# Binding an antibody Fv to L-rhamnose mutarotase

One glutamate stands out in this site on bacterial L-rhamnose mutarotase: it projects from a helix and takes hydrogen bonds from both chains of the antibody. Every structure and binding outcome here is computed rather than measured.

Target sequence: METIALRMNLHPGQAAEYKRRHDEIWPELAYVLKQAGVSDYSIFLDEETHHLFAVLKRSENHGMDDIPENEVVRRWWDFMADIMETNADNSPVEIPLTKVFHLP

Starting Fv: VH: QVQLVQSGAEVKKPGASVKVSCKASGYTSTRLIIHWVRQAPGQGLEWMGRIIFKDGSTKYAPRLQDRVTMTRDTSTSTVYMELSSLRSEDTAVYYCARDIHTKTYSQYYWGQGTTVTVSS VL: DVVMTQSPLSLPVTLGQPASISCKSSQSEGDEGFAKFLNWFQQRPGQSPRRLIYELSKRASGVPDRFSGSGSGTDFTLKISRVEAEDVGVYYCMQQLLSKMTFGQGTRLEIK

Predicted complex (target, then binder):
């Protein structure tokens, strides 16, 4: 199991909507993430900067590199694109974060 | 215009290797994933594996993982599938395929296929 | 390892009549999310395959509305309401979750 973190950017004023959409996460999207070996997936919002910080665990043989081809994932990206910063294909703009500390 | 153009037909002897190319053109994406699928005469479709163009990461079907190697050349937007230790049952049409996604369109594009014949 | 099993393997049909093709998954979990990754492909004679149905029941662009997909759990069906001459070919169910394509063995549709 590996813990990774990344930063995304939420549009100002969209905190409540972001939470609502994830509280109503599509069952098929949750299924894809689980099958890719993702667990302990939390997203934190810094309300002052509008930065979203995703922290998750993934298995050694995870399938996260295959997620972008999944049609349900692509529809989720399209659905979320109006409230967050995205690339041209509507995937979230993501900045990988460096792990600098771990206390077992 | 999105196209996948594959190399030409090959005739090989048992025990040899074959390397098939697939050039992607007309559409650029950092998330380009190319699949390889083969079809023996009169048989169904068999997934062989996929390669992620950006970093060259591969996953192979377990039945073939000891004999298949996929690579890519970023400068020419080309991927390669090499199958070693050929047997007569490897006689097939070999396809490359990719998924295309936009807001209004989702489709698989397939190369024209490459016939590989393994005969003694 | 998931296995997709189609029936029938050969389907002779009279022009204008309906056709139905079954596909079953060996996946033991009938999860609601699992069914959504079911696809149907058509391969006409001498051609590369093309996608007909994705996400269980959605028609791909340019696919006539006489094609429909349905199913739940591990049991899936492709229906053609009125078979036309251009529908001759082999039909594959395929599950794709994380790039791996798991095809059924194919159903050959022919006009009798």
């Amino acid at each position: 199991m590996e813990t990774i973190a990344l930063r995304m950017n939420l549009h100002p004023g969209q905190a409540a909507e972001y939470k609502r959409r994830h509280d109503e996460i599509w069952p098929e999207l949750a299924y894809v993430l689980k099958q890719a070996g993702v667990s302990d997936y939390s997203i934190f919002l810094d309300e002052e900067t509008h930065h979203l910080f995703a922290v998750l665990k993934r298995s050694e043989n995870h399938g996260m590199d295959d997620i972008p081809e999944n049609e349900v994932v692509r529809r989720w990206w399209d659905f979320m694109a109006d409230i967050m910063e995205t690339n041209a294909d509507n995937s979230p703009v993501e900045i990988p974060l460096t792990k600098v500390f771990h206390l077992p | 215009q999105v196209q996948l153009v594959q190399s030409g037909a090959e005739v090989k002897k048992p025990g040899a290797s074959v390397k098939v190319s697939c050039k992607a053109s007309g559409y650029t994406s950092t998330r380009l994933i190319i699949h390889w699928v083969r079809q023996a005469p009169g048989q169904g479709l068999e997934w062989m594996g996929r390669i992620i163009f950006k970093d060259g990461s591969t996953k192979y079907a377990p039945r073939l993982q000891d004999r298949v190697t996929m690579t890519r050349d970023t400068s020419t937007s080309t991927v390669y599938m090499e199958l070693s230790s050929l047997r007569s049952e490897d006689t097939a049409v070999y396809y490359c395929a990719r998924d295309i996604h936009t807001k209004t369109y989702s489709q698989y594009y397939w190369g024209q296929g490459t016939t590989v014949t393994v005969s003694s | 390892d998931v296995v997709m099993t189609q029936s029938p393997l050969s389907l002779p049909v009279t022009l204008g009549q309906p056709a139905s093709i079954s596909c079953k998954s060996s996946q033991s979990e009938g999860d609601e999310g699992f069914a959504k990754f079911l696809n149907w492909f058509q391969q006409r004679p001498g051609q590369s395959p093309r996608r007909l149905i994705y996400e269980l029941s959605k028609r791909a662009s340019g696919v006539p509305d006489r094609f429909s997909g349905s199913g739940s759990g591990t049991d899936f069906t492709l229906k053609i309401s009125r078979v036309e001459a251009e529908d001759v070919g082999v039909y594959y169910c395929m599950q794709q979750l994380l790039s791996k394509m798991t095809f059924g063995q194919g159903t050959r549709l022919e006009i009798k």

Numbering runs sequentially along each chain. The glutamate is target E69, and its partners are heavy-chain H35 and Y108 and light-chain Q96 and S99. Around it, the target offers the acids D66 and E71, the bases R74 and R75, and a helical face bearing Y31, V32 and Q35. Each step is compared with the parent, the best design so far.

## Step 1: Heavy-chain R31Q

For predicted binding, R31Q is inconsequential. In CDR-H1, the arginine rests on target P68 and forms a salt bridge with D89, whereas glutamine only grazes both. That bridge appears dispensable in this parent, which stays in place.

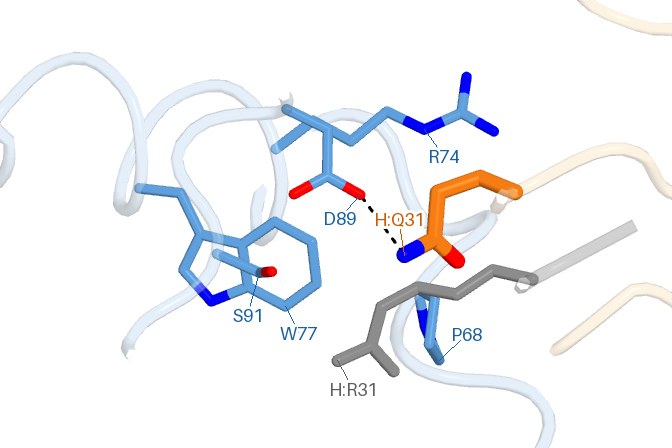
Heavy-chain R31Q beside target P68 and D89, with the old side chain gray, the new one orange and target residues blue. Each close-up shows one of several predicted models, with close polar atoms joined by dashes; the discussion ignores those that don't recur across predictions.

## Step 2: Light-chain L98H

The modelled grip of the L98H variant loosens sharply. This CDR-L3 leucine nestles among target Q35, A36, D66 and I67. The variant cannot be placed reliably, but a rigid, polar ring plausibly fits this partly hydrophobic niche poorly. Leucine stays.

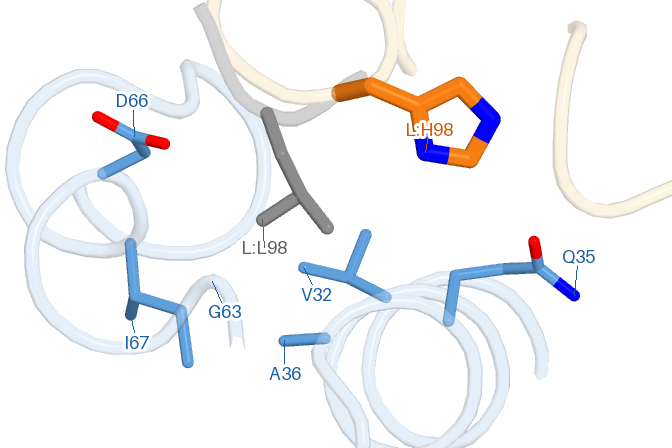
Light-chain L98H among target Q35, A36, D66 and I67.

## Step 3: Heavy-chain R50Q

For R50Q, predicted binding is far lower. The CDR-H2 arginine forms a salt bridge with target D66. No dependable pose emerges for the variant, though a shorter, neutral glutamine presumably cannot replace that charge pair. Arginine is retained.

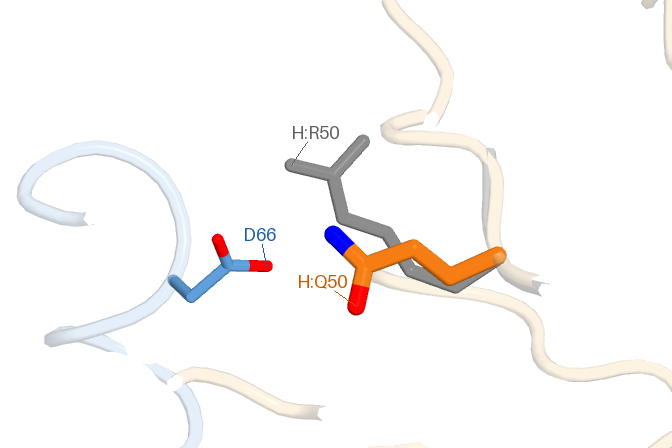
Heavy-chain R50Q, overlaid on the parent's pose, near target D66.

## Step 4: Heavy-chain H101D/light-chain L97S

H101D/L97S is predicted to be very harmful to binding. In the parent, the CDR-H3 histidine lies against target R74, while the CDR-L3 leucine touches target Y31, V32 and Q35 and makes a backbone hydrogen bond to N70.

Serine would give up nonpolar surface, and aspartate would add negative charge near target acids. With two mutations and no trustworthy pose, we cannot divide the blame. Neither is kept.

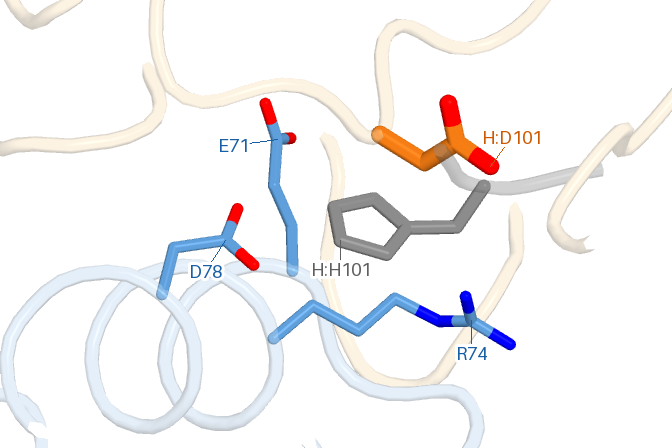
Heavy-chain H101D near target E71, R74 and D78.

## Step 5: Light-chain L97V

The computed grip of the L97V variant neither tightens nor loosens. Valine preserves leucine's contacts with target Y31, V32 and Q35 and the backbone bond to N70. Elsewhere, light-chain D31 gains a salt bridge to target K34, while heavy-chain R31 loses its bridge to target D89. A smaller aliphatic residue seems sufficient, but the parent is unchanged.

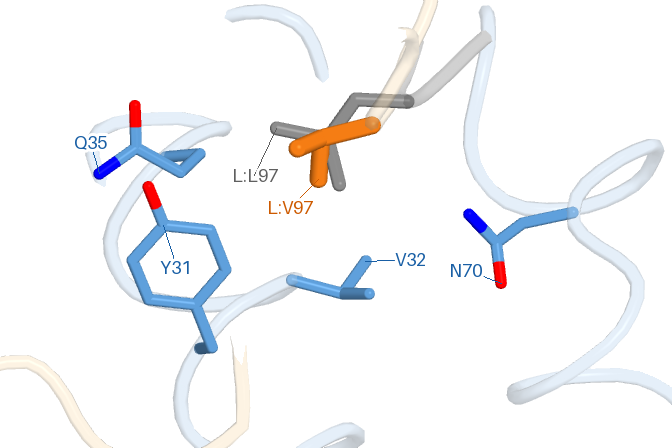
Light-chain L97V beside target Y31, V32, Q35 and N70.

## Step 6: Heavy-chain I52M

For I52M, predicted binding is steady. The CDR-H2 isoleucine leans on target D65, and methionine reaches D66 as well. Extra nonpolar contact with an aspartate probably offers little, and isoleucine remains.

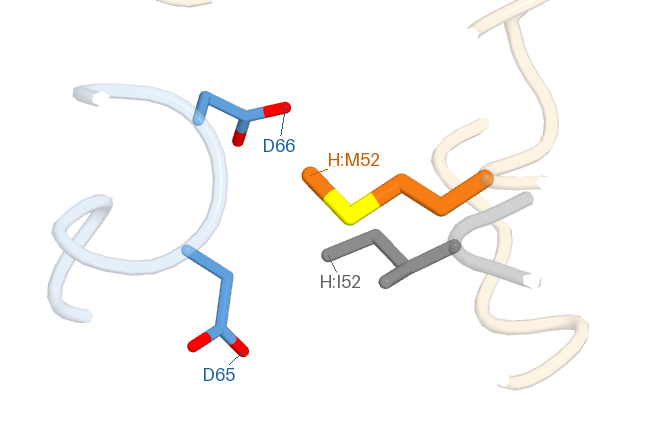
Heavy-chain I52M next to target D65 and D66.

## Step 7: Light-chain L97Y

For modelled binding, L97Y is severely harmful. Leucine and valine both fit against target Y31, V32 and Q35, but the tyrosine variant has no reliable placement. We can infer that the space suits a modest aliphatic group better than a large ring. The mutation is dropped.

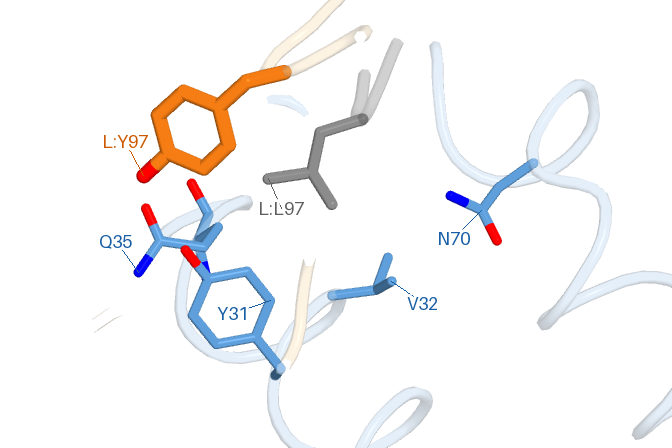
Light-chain L97Y, overlaid on the parent's pose, with target Y31, V32, Q35 and N70.

## Step 8: Heavy-chain I33F

The predicted grip of the I33F variant tightens greatly. Isoleucine in CDR-H1 touches only target E69, whereas phenylalanine spans D66, P68 and E69. Its broad ring probably fills space at the centre of the site, where proline offers a good surface for aromatic packing.

Contacts shift in the light chain too: its D31 gains a hydrogen bond to target Y31 and its Y54 meets target E71, while its F37 and L97 lose touch with target E28 and V32, respectively. This variant becomes the parent.

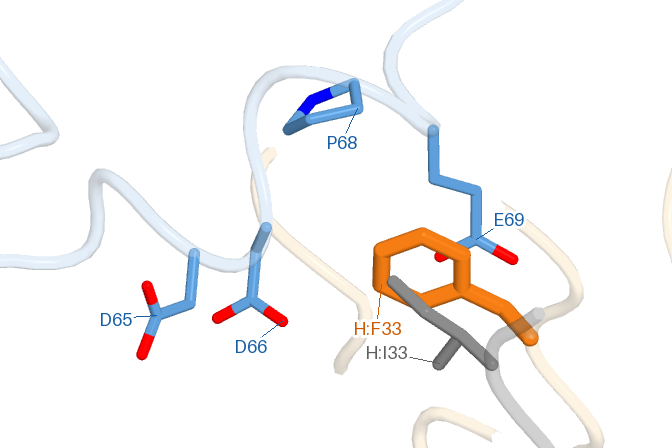
Heavy-chain I33F with target D65, D66, P68 and E69.

## Step 9: Heavy-chain F33L/light-chain F37M

For F33L/F37M, computed binding is lower. Leucine, like the earlier isoleucine, reaches only target E69. In CDR-L1, methionine keeps target Y31 and V32 but trades V72 for E28. Among other shifts, heavy-chain H35 loses its hydrogen bond to target E69, and heavy-chain R31 approaches the like-charged target R74.

A cost for losing the heavy-chain ring would agree with step 8, but the pair does not isolate it. Both phenylalanines stay.

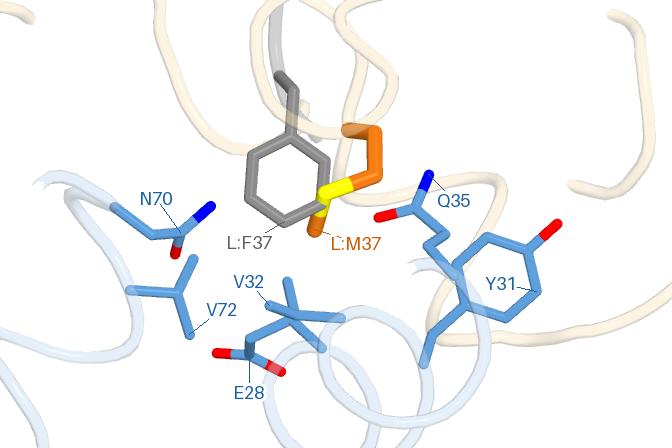
Light-chain F37M among target E28, Y31, V32 and V72.

## Step 10: Light-chain G33E/F34I

For predicted binding, G33E/F34I is beneficial. Both CDR-L1 positions merely brush target Y31 in the parent. Now glutamate lies along target P27, E28 and Y31, and isoleucine settles against Y31. The added packing apparently outweighs placing a negative charge near target E28, although neither mutation can be credited alone. Both pass into the new parent.

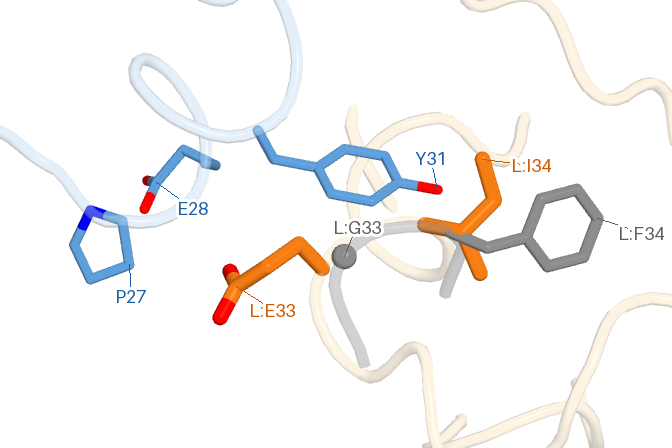
Light-chain G33E/F34I beside target P27, E28 and Y31.

## Step 11: Heavy-chain H101F

The modelled grip of the H101F variant loosens greatly. Both rings contact target R74, but only histidine hydrogen-bonds to E71. This charged patch seems to favor a ring with polar atoms, so histidine is kept.

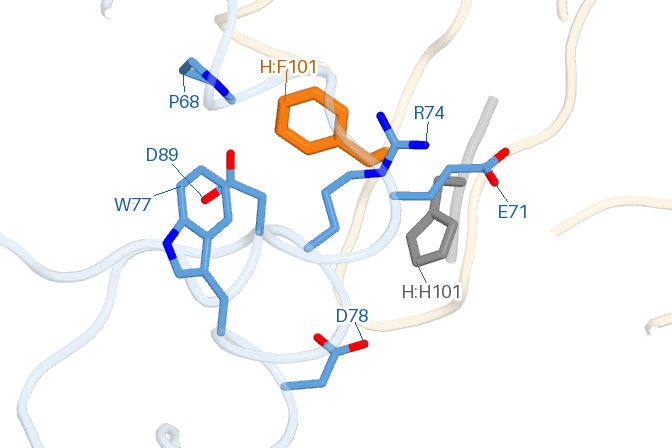
Heavy-chain H101F near target E71, R74 and D78.

## Step 12: Heavy-chain R31M/light-chain D31W

For R31M/D31W, expected binding is much lower. In this parent, the arginine touches target P68 and W77, pairs with D89 and hydrogen-bonds to S91; methionine only skims P68. The CDR-L1 aspartate contacts and hydrogen-bonds to target Y31, while tryptophan finds no lasting partner.

Step 1 might point suspicion at D31W, but the arginine now has additional contacts, so either loss could matter. Both mutations are discarded.

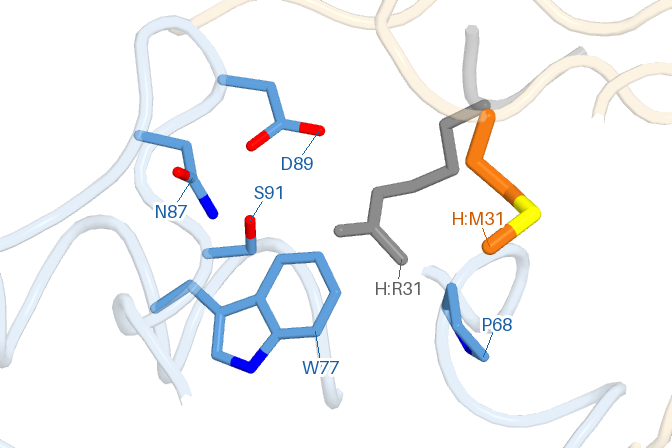
Heavy-chain R31M with target P68, W77, D89 and S91.

## Step 13: Heavy-chain K103Y

K103Y is predicted to harm binding. The CDR-H3 lysine just reaches target D78, and tyrosine makes no consistent contact. These contacts explain little, though lost electrostatic attraction is a possibility. Lysine remains.

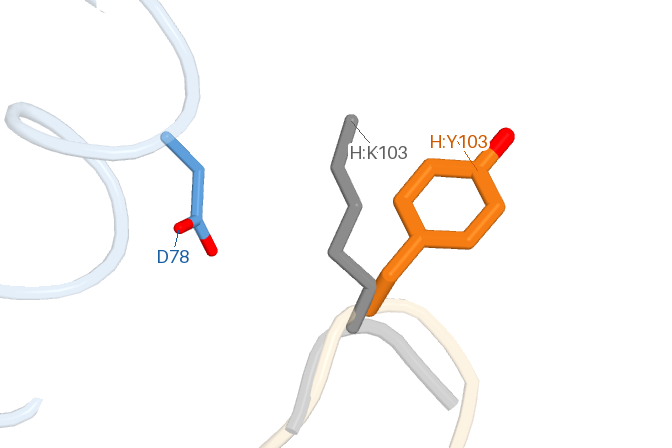
Heavy-chain K103Y near target D78.

## Step 14: Heavy-chain D99L

The computed grip of the D99L variant tightens. The CDR-H3 aspartate forms a salt bridge with target R74 but also sits close to E69 and E71. Leucine simply packs against E71. Relief from repulsion probably outweighs the lost bridge, so judge a charge by all its neighbors.

Elsewhere, heavy-chain R31 adds packing with target D89, while target E71 loses its hydrogen bond from heavy-chain H101 and its contact with light-chain E55. D99L joins the parent.

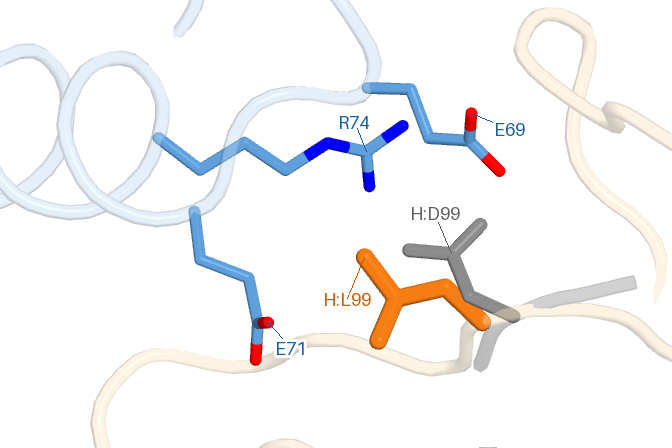
Heavy-chain D99L among target E69, E71 and R74.

## Step 15: Heavy-chain K54E/light-chain S99A

For K54E/S99A, predicted binding holds steady. Neither lysine nor glutamate at this CDR-H2 position engages the target consistently. The CDR-L3 serine hydrogen-bonds to target D66 and E69, whereas alanine scarcely reaches D66. Those bonds may be worth little, unless the two mutations offset each other. The parent stands.

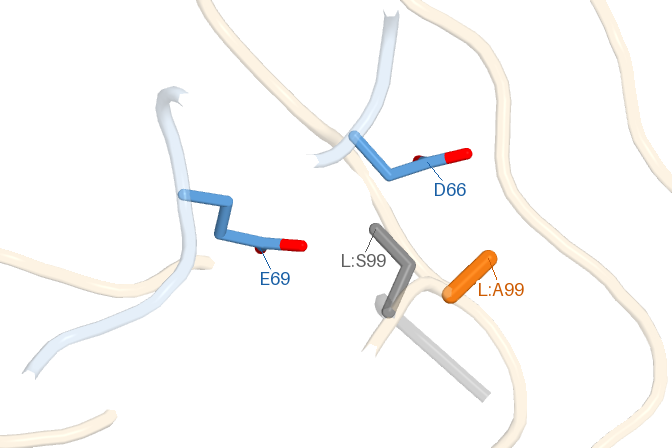
Light-chain S99A beside target D66 and E69.

## Step 16: Heavy-chain R50L

For modelled binding, R50L is highly damaging. Leucine loses the salt bridge to target D66 and offers no stable contact in return. Light-chain K36, L98 and S99 also lose interactions with target E28, Q35 and E69, respectively. Since glutamine fares badly too, arginine's charge and reach are the likely requirements, and it stays.

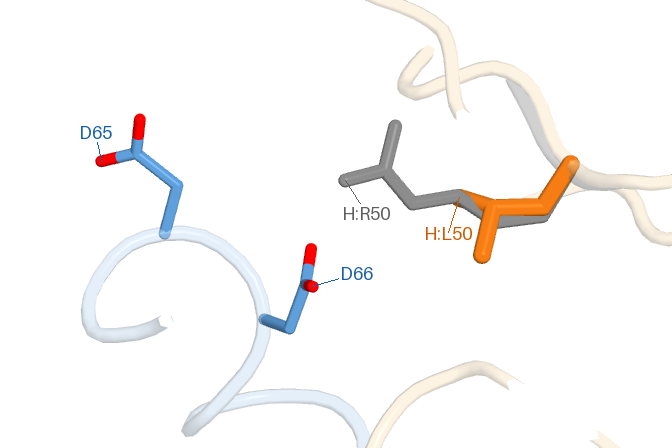
Heavy-chain R50L near target D65 and D66.

## The resulting design

The best design is the step 14 variant, carrying heavy-chain I33F/D99L and light-chain G33E/F34I. It is predicted to bind far better than the start, with a confidently modelled interface.

Final Fv: VH: QVQLVQSGAEVKKPGASVKVSCKASGYTSTRLFIHWVRQAPGQGLEWMGRIIFKDGSTKYAPRLQDRVTMTRDTSTSTVYMELSSLRSEDTAVYYCARLIHTKTYSQYYWGQGTTVTVSS VL: DVVMTQSPLSLPVTLGQPASISCKSSQSEGDEEIAKFLNWFQQRPGQSPRRLIYELSKRASGVPDRFSGSGSGTDFTLKISRVEAEDVGVYYCMQQLLSKMTFGQGTRLEIK

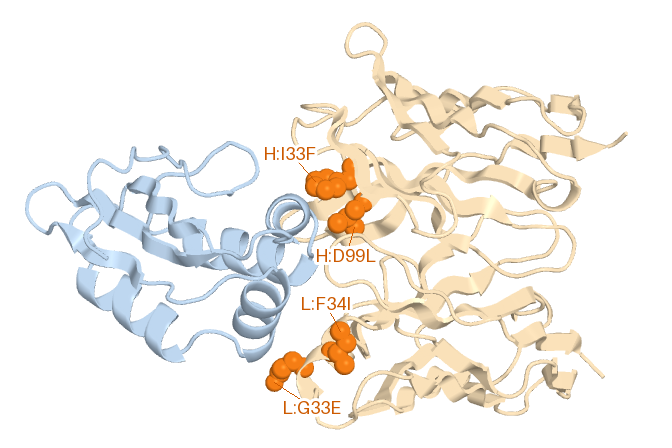
The whole final complex, with the target pale blue, the binder pale orange and side chains that differ from the start as orange spheres.

## What this target wants

At the centre, the predictions favor an aromatic ring at heavy-chain 33 over target D66 and E69, and arginine at heavy-chain 50 to pair with target D66. Heavy-chain H35 and Y108 hydrogen-bond to target E69, though neither is varied here. In CDR-H3, the preference is for a nonpolar residue at 99 beside target E71, histidine at 101 against target R74 and D78, and lysine at 103 near target D78.

Along the target helix bearing Y31, the predictions favor light-chain leucine or valine at 97, leucine at 98, and the packing supplied by light-chain E33 and I34 together.

They argue against bulky or polar rings at light-chain 97 and 98, neutral replacements for heavy-chain R50, a purely nonpolar ring at heavy-chain 101, and an acid at heavy-chain 99, next to the target's own glutamates.